Student: The target is the Co-chaperone DjlA N-terminal domain-containing protein from Cytophagales.

Target sequence: MSQKEKSLAHFQNLYLLAMADDKLEIEEKIFLTEITRKLGLSLEDVSPVIDNYKNLDMVIPETNEQRLHQLKDLVRMMVIDAQIHDDEYTICLRFAEKYGFSQGTLEGLIDQVIKEEKMN

Starting minibinder: SMSADQAFTFTLEVRFTMKAIESNPMSDSEIKELLRELFERFIELDGGSEEDFYRYVEENRDEFPLLADLLDRFR

Here is the predicted structure of the unmutated complex.
């Protein structure tokens, strides 16, 4: 995959998690916008994902390093408002399992992200 | 006024908000709350007034047709 294709897949997976209940919290909108800018994606790039998310599936990254990096961003978004919603946790666990990680690994990442946020 | 980066940010946040409104039945109260969120974000990014918000949306109606219609309805 090209770097743009990898970046768009990363946005897609985050957007699918965020739109699990067809709604976005303000904190999730801000996070998604910052990721879009960080990844160098234009509005034209992300519009097809936004418009068609109900017909899209997760894109599994090719390497374990990419999978862990993406899972950490998924966790960051899931905990962004200091609450873990059951629907988001369930979907985030599905991402972790599809990536080949255990629930224990996911729980460890959650603890790590919460610790990092408290230190900032 | 907003920089190019801030205008991109506002545009994308509007896009997320309009998609949520399109994807779900919402009461007028729920829609007004989302519009207030967008107004507050615009002020945070632009530093202007409520009238500057309405003018910006109207001047860019081609980009924000649903938002402009909603603001007309609830203004």

Every structure and every effect on binding here is a computed prediction, not a measurement.

How should the binder's F16Y, L34V mutant rank against the starting design?

Tutor: Far below it, with no reliable binding pose predicted. Binder F16, in the first helix, sits against target F11, Y15, L24, K29, L32 and I50, while L34, in the second, only grazes K29. A hydroxyl may be unwelcome in that largely hydrophobic patch, but the pair hides which substitution matters.

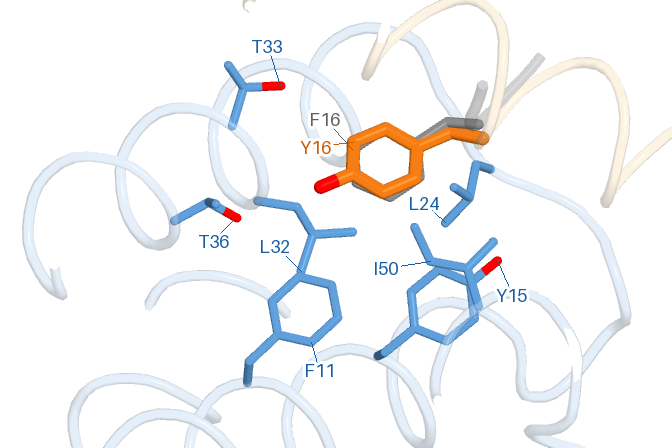
F16Y near target F11, Y15, L24 and L32, with the old side chain gray, the new one orange and target residues blue. The close-ups each come from a single predicted structure, whose polar contacts are dashed; the text goes by what most predictions agree on, which may be fewer bonds.

Student: Is the R15E mutant predicted to bind more tightly than the running best?

Tutor: No, far more weakly, and no dependable pose emerges. Binder R15 lies against target I50 and forms a salt bridge with D51. Glutamate would put a negative charge beside that aspartate, probably turning attraction into repulsion.

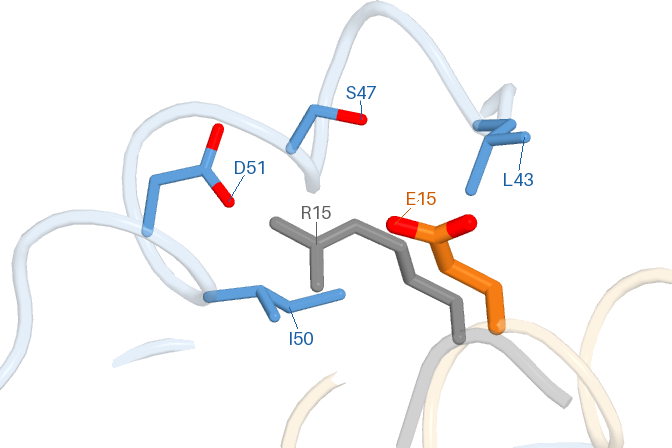
R15E with target I50 and D51.

Student: Tell me what N24Y does to predicted affinity.

Tutor: It lowers it. Binder N24, in the loop after the first helix, touches target D22 and K23 and hydrogen-bonds to the D22 backbone. Tyrosine keeps only the packing against D22, although binder T11 and L12 gain contact with target L43. The bulky ring may fit this spot poorly.

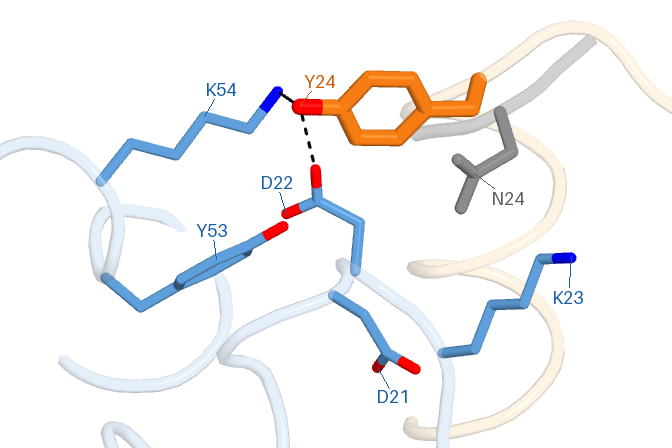
N24Y with target D22 and K23.

Student: Does the L12Y, A20K mutant hold onto the target as well as the running best?

Tutor: No, it is predicted to hold on far less well, and its placement is uncertain. Binder L12 rests on target T33 and T36, while A20 just brushes D22. Tyrosine could crowd the threonines, though the lysine may also contribute.

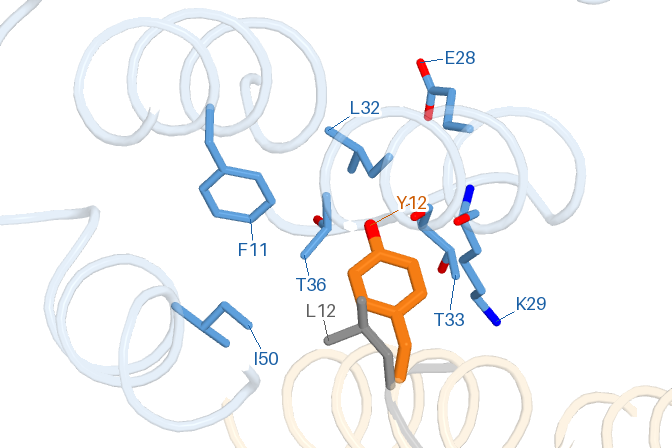
L12Y laid onto the earlier design's pose, with target L32, T33 and T36.

Student: Where should L12V with N24F rank?

Tutor: Far below the running best, with no trustworthy pose predicted. Valine may be too short to reach target T33 and T36, and phenylalanine again puts a ring where asparagine meets target D22 and K23. Either could be responsible.

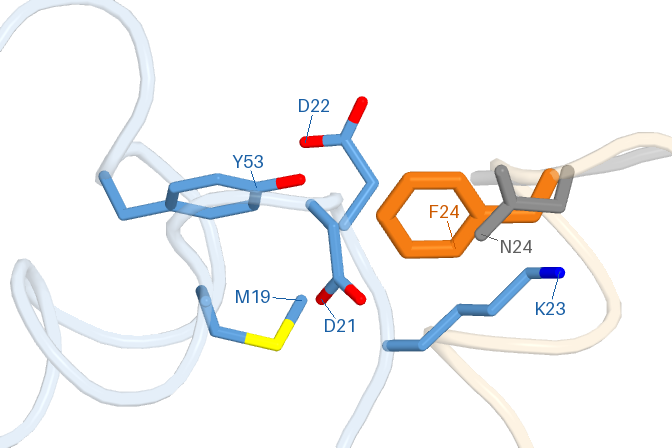
N24F laid onto the earlier design's pose, with target M19, D22 and K23.

Student: Does the A20M, L34M mutant bind more tightly?

Tutor: No, predicted binding is essentially unchanged. Binder M20 reaches target K23 and L24, where alanine only skimmed D22, while M34 has no lasting target contact. Extra contact brings no net gain here, so the starting design remains the running best.

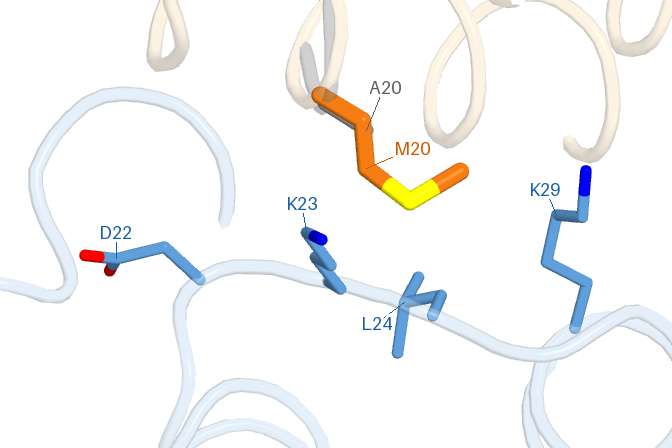
A20M with target D22, K23 and L24.

Student: What do E37D and R41A together do to affinity?

Tutor: They lower it sharply in the prediction, leaving no credible pose. In the binder's second helix, E37 forms a salt bridge with target K29, and R41 lies across I26 and I30. Aspartate keeps the charge with less reach, and alanine removes most of the side chain, so both contacts may suffer.

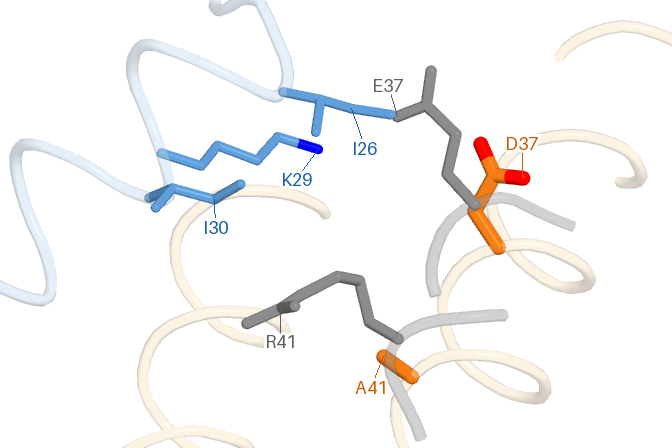
E37D and R41A with target I26, K29 and I30.

Student: Does the E13K, K19E mutant hold on as well as before?

Tutor: No, the modelled hold is far weaker and the pose unresolved. Binder E13 lies at the fringe of target K29, I30 and T33. Binder K19 nestles against target I50, D51 and Y53 and hydrogen-bonds to the D51 backbone. Each reversal could bring like charges together, K13 near K29 and E19 near D51.

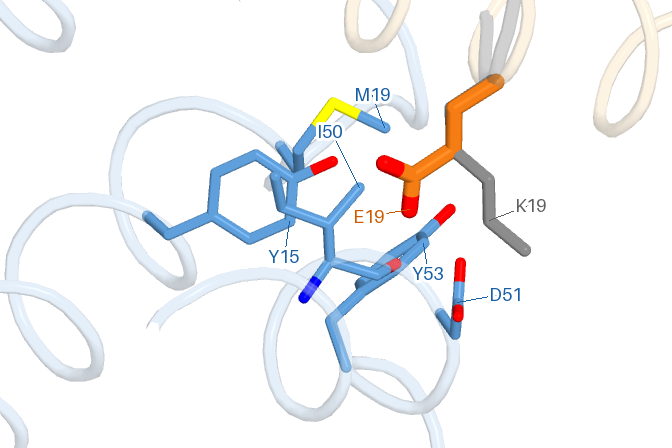
K19E laid onto the earlier design's pose, with target I50, D51 and Y53.

Student: How should R15K with F16M rank?

Tutor: Above the running best in predicted binding, so both are carried forward. Binder K15 keeps the D51 salt bridge and I50 contact and adds target S47. M16 retains the phenylalanine's partners except target F11. Elsewhere, binder T11 and L12 meet target L43 and binder S23 meets Y53, while N24 loses its hydrogen bond. Flexible methionine may let the helix settle better, but neither substitution can be credited alone.

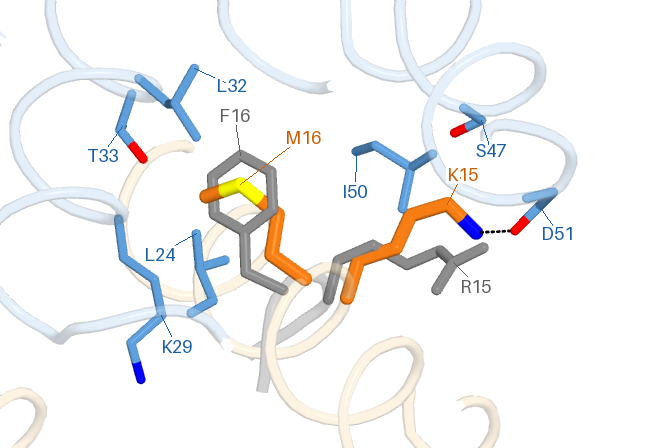
F16M and R15K with target L24, L32, S47, I50 and D51.

Student: Is the T9S, E37S mutant expected to bind more tightly than this new running best?

Tutor: No, much more weakly. Binder T9, in the first helix, sits against target T33, which serine scarcely reaches. S37 gives up the K29 salt bridge and most of the contact with target I26, and binder S23 loses a hydrogen bond to Y53. Both serines look too small for the job.

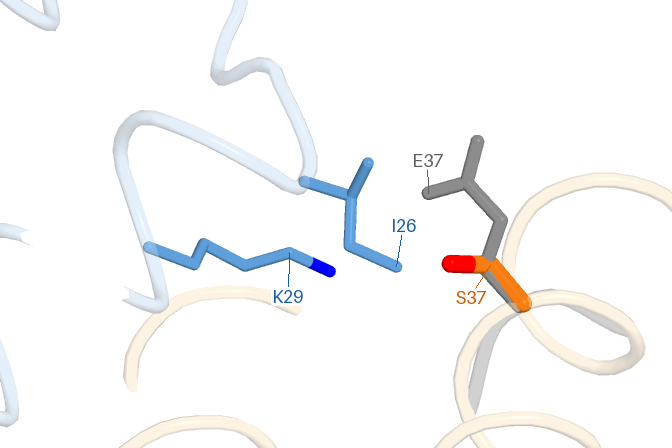
E37S with target I26 and K29.

Student: Tell me what L34E with E63Q does to affinity.

Tutor: It raises predicted affinity, and this mutant becomes the running best. Binder L34 makes no consistent target contact, whereas glutamate forms a salt bridge with K29. Position 63, in the third helix, has no stable target contact either way, and binder S23 loses a backbone hydrogen bond to K54. The new charge pair is the likely cause, though it is not isolated.

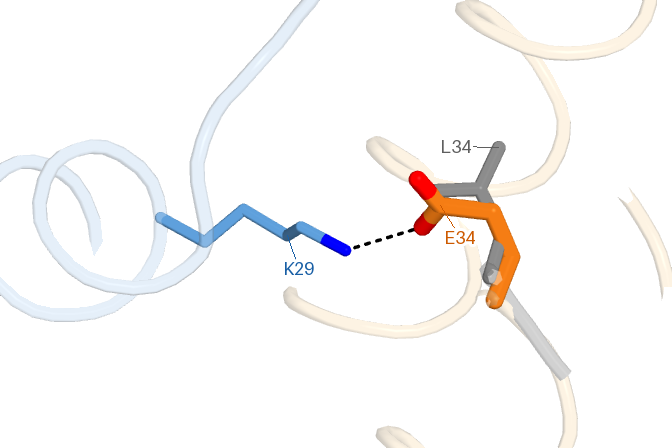
L34E with target K29.

Student: Does the F8W mutant hold on as well as that?

Tutor: No, it is predicted to hold on less well. Binder F8, early in the first helix, lies among target T36, R37, S42 and L43. Tryptophan picks up T33 but loses S42, suggesting that the larger ring sits differently and fits less snugly.

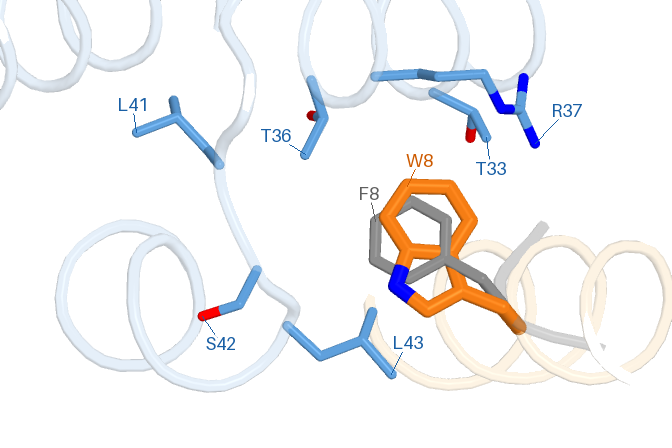
F8W with target T33, T36, R37, S42 and L43.

Student: Where should T9N with L12I rank?

Tutor: Far below the running best in the prediction. Binder N9 still meets target T33, but I12 loses T36 while keeping T33 and L43. Binder F8 also loses target L43, and N24 loses D22. Isoleucine branches closer to the backbone than leucine and may shift the helix, though asparagine could share the blame.

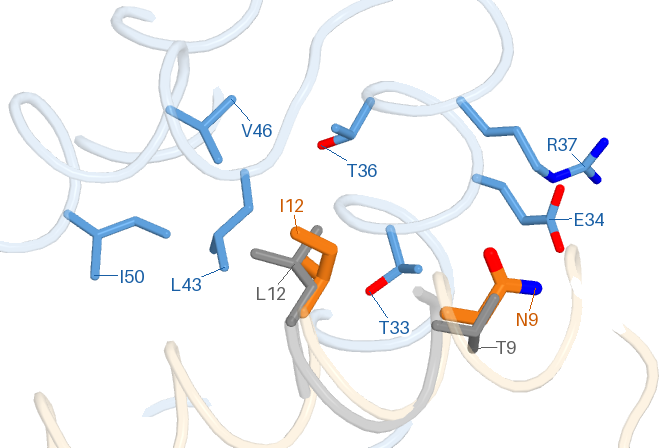
L12I and T9N with target T33, T36 and L43.

Student: Does the F8I, M16F mutant bind more tightly?

Tutor: No, computed binding is weaker. Binder I8 merely brushes target R37, abandoning the rest of the F8 site. Phenylalanine at 16 adds target F11 and T33, and contact with L43 passes from binder T11 to K15. The emptied site at 8 is a plausible cause, but the methionine is removed too.

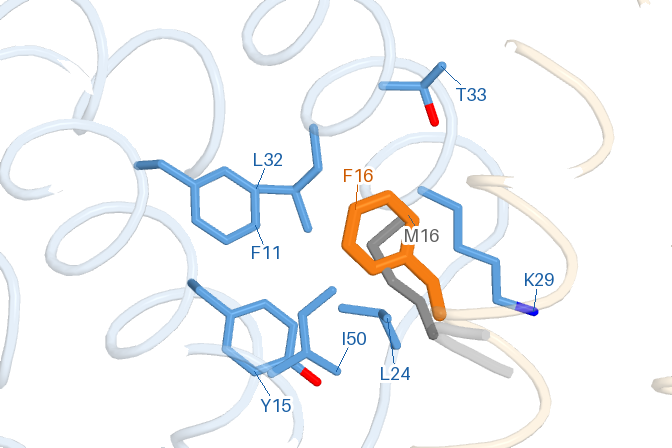
M16F with target F11, Y15, L24, L32 and T33.

Student: What do T9F and E34L do to affinity?

Tutor: They lower predicted affinity greatly. Binder F9 keeps target T33 and adds R37, while L34 forfeits the K29 salt bridge. That loss probably hurts, but earlier designs manage with leucine at 34, so the bulky ring at 9 may also be costly.

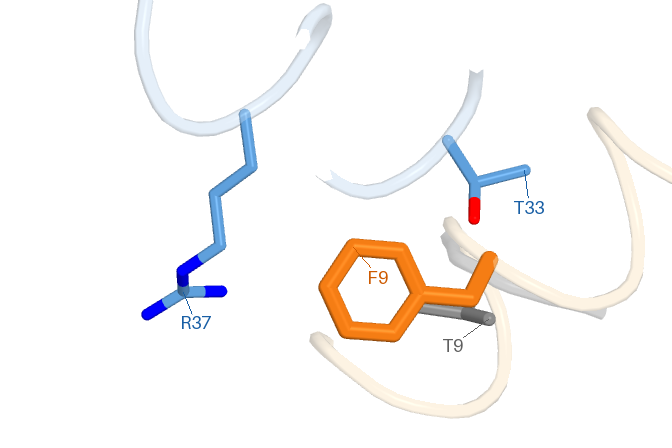
T9F with target T33 and R37.

Student: Does the L12S mutant keep its hold?

Tutor: No, its predicted hold is far weaker, with no convincing pose. Binder L12 spans target T33, T36 and L43, and small, polar serine would leave that surface unfilled. Since this substitution comes alone, it is the clearest evidence that the leucine matters.

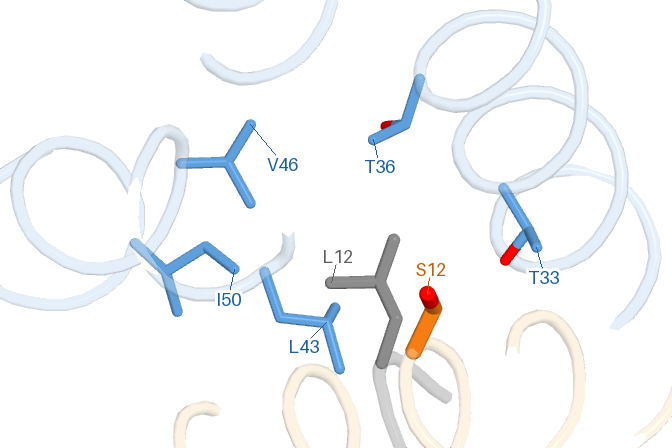
L12S with target T33, T36 and L43.

Student: How should N24L rank?

Tutor: Above the running best in predicted binding, so it is kept. The binder's new leucine retains target D22 and K23 and reaches M19. Binder M16 loses target L24 and I50, and S23 loses a hydrogen bond to Y53, yet the balance is favorable. A medium-sized hydrophobic side chain seems to suit this spot better than asparagine or an aromatic ring.

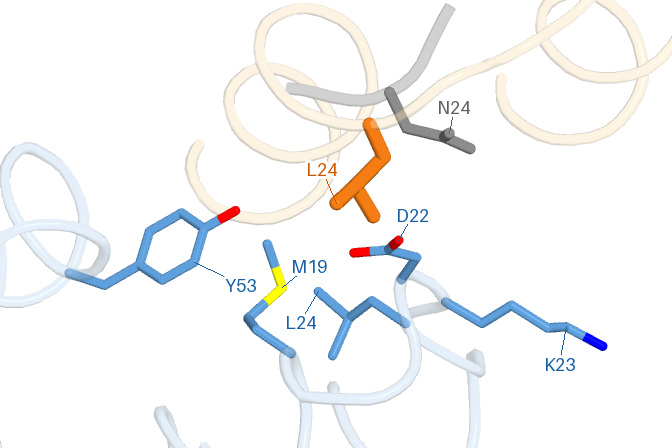
N24L with target M19, D22 and K23.

Student: Does the S23Q mutant bind more tightly?

Tutor: No, modelled binding is weaker. Binder S23, at the end of the first helix, touches target Y53 and has a backbone hydrogen bond with K54. Glutamine keeps that bond and adds hydrogen bonding and packing with K54, and binder M16 regains I50, but the Y53 contact goes. That loss may matter, though the contacts do not clearly explain the drop.

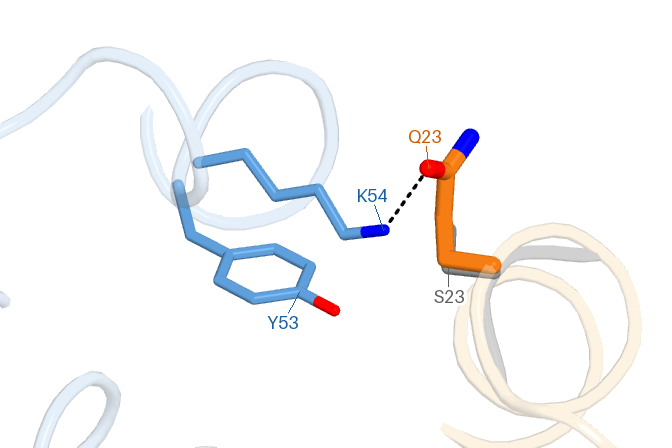
S23Q with target Y53 and K54.

Student: Which design is best overall?

Tutor: The one carrying R15K, F16M, N24L, L34E and E63Q. It is predicted to bind far better than the start, with a confidently modelled interface.

Final sequence: SMSADQAFTFTLEVKMTMKAIESLPMSDSEIKEELRELFERFIELDGGSEEDFYRYVEENRDQFPLLADLLDRFR

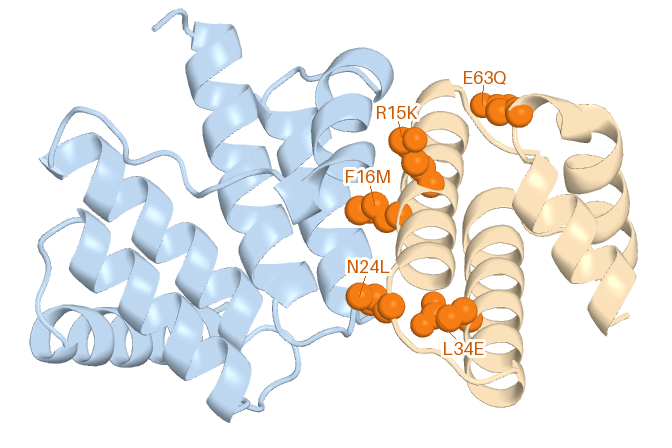
The final complex, with the target pale blue, the binder pale orange and side chains that differ from the start as orange spheres.

Student: What does this target want from a binder?

Tutor: The predictions favor a closely fitted first helix. Binder F8 and L12 cover the target's surface around T36 and L43, with compact T9 against T33 and flexible M16 against Y15, K29 and L32. At the helix's far end they favor a small serine at 23 beside target Y53, then leucine at 24 against target M19, D22 and K23.

They also favor complementary charges: binder K15 and K19 near target D51, and E34 facing target K29, which also hydrogen-bonds to binder T17. Keep the long R41 over target I26 and I30, and keep E37, although both are changed only in paired substitutions.

They disfavor acidic side chains near target D51, aromatic rings at binder position 24, tryptophan at 8 and serine at 12, and other replacements at 8, 9 and 12 fare poorly in pairs. Matching shape and charge appears to count for more than simply adding contacts.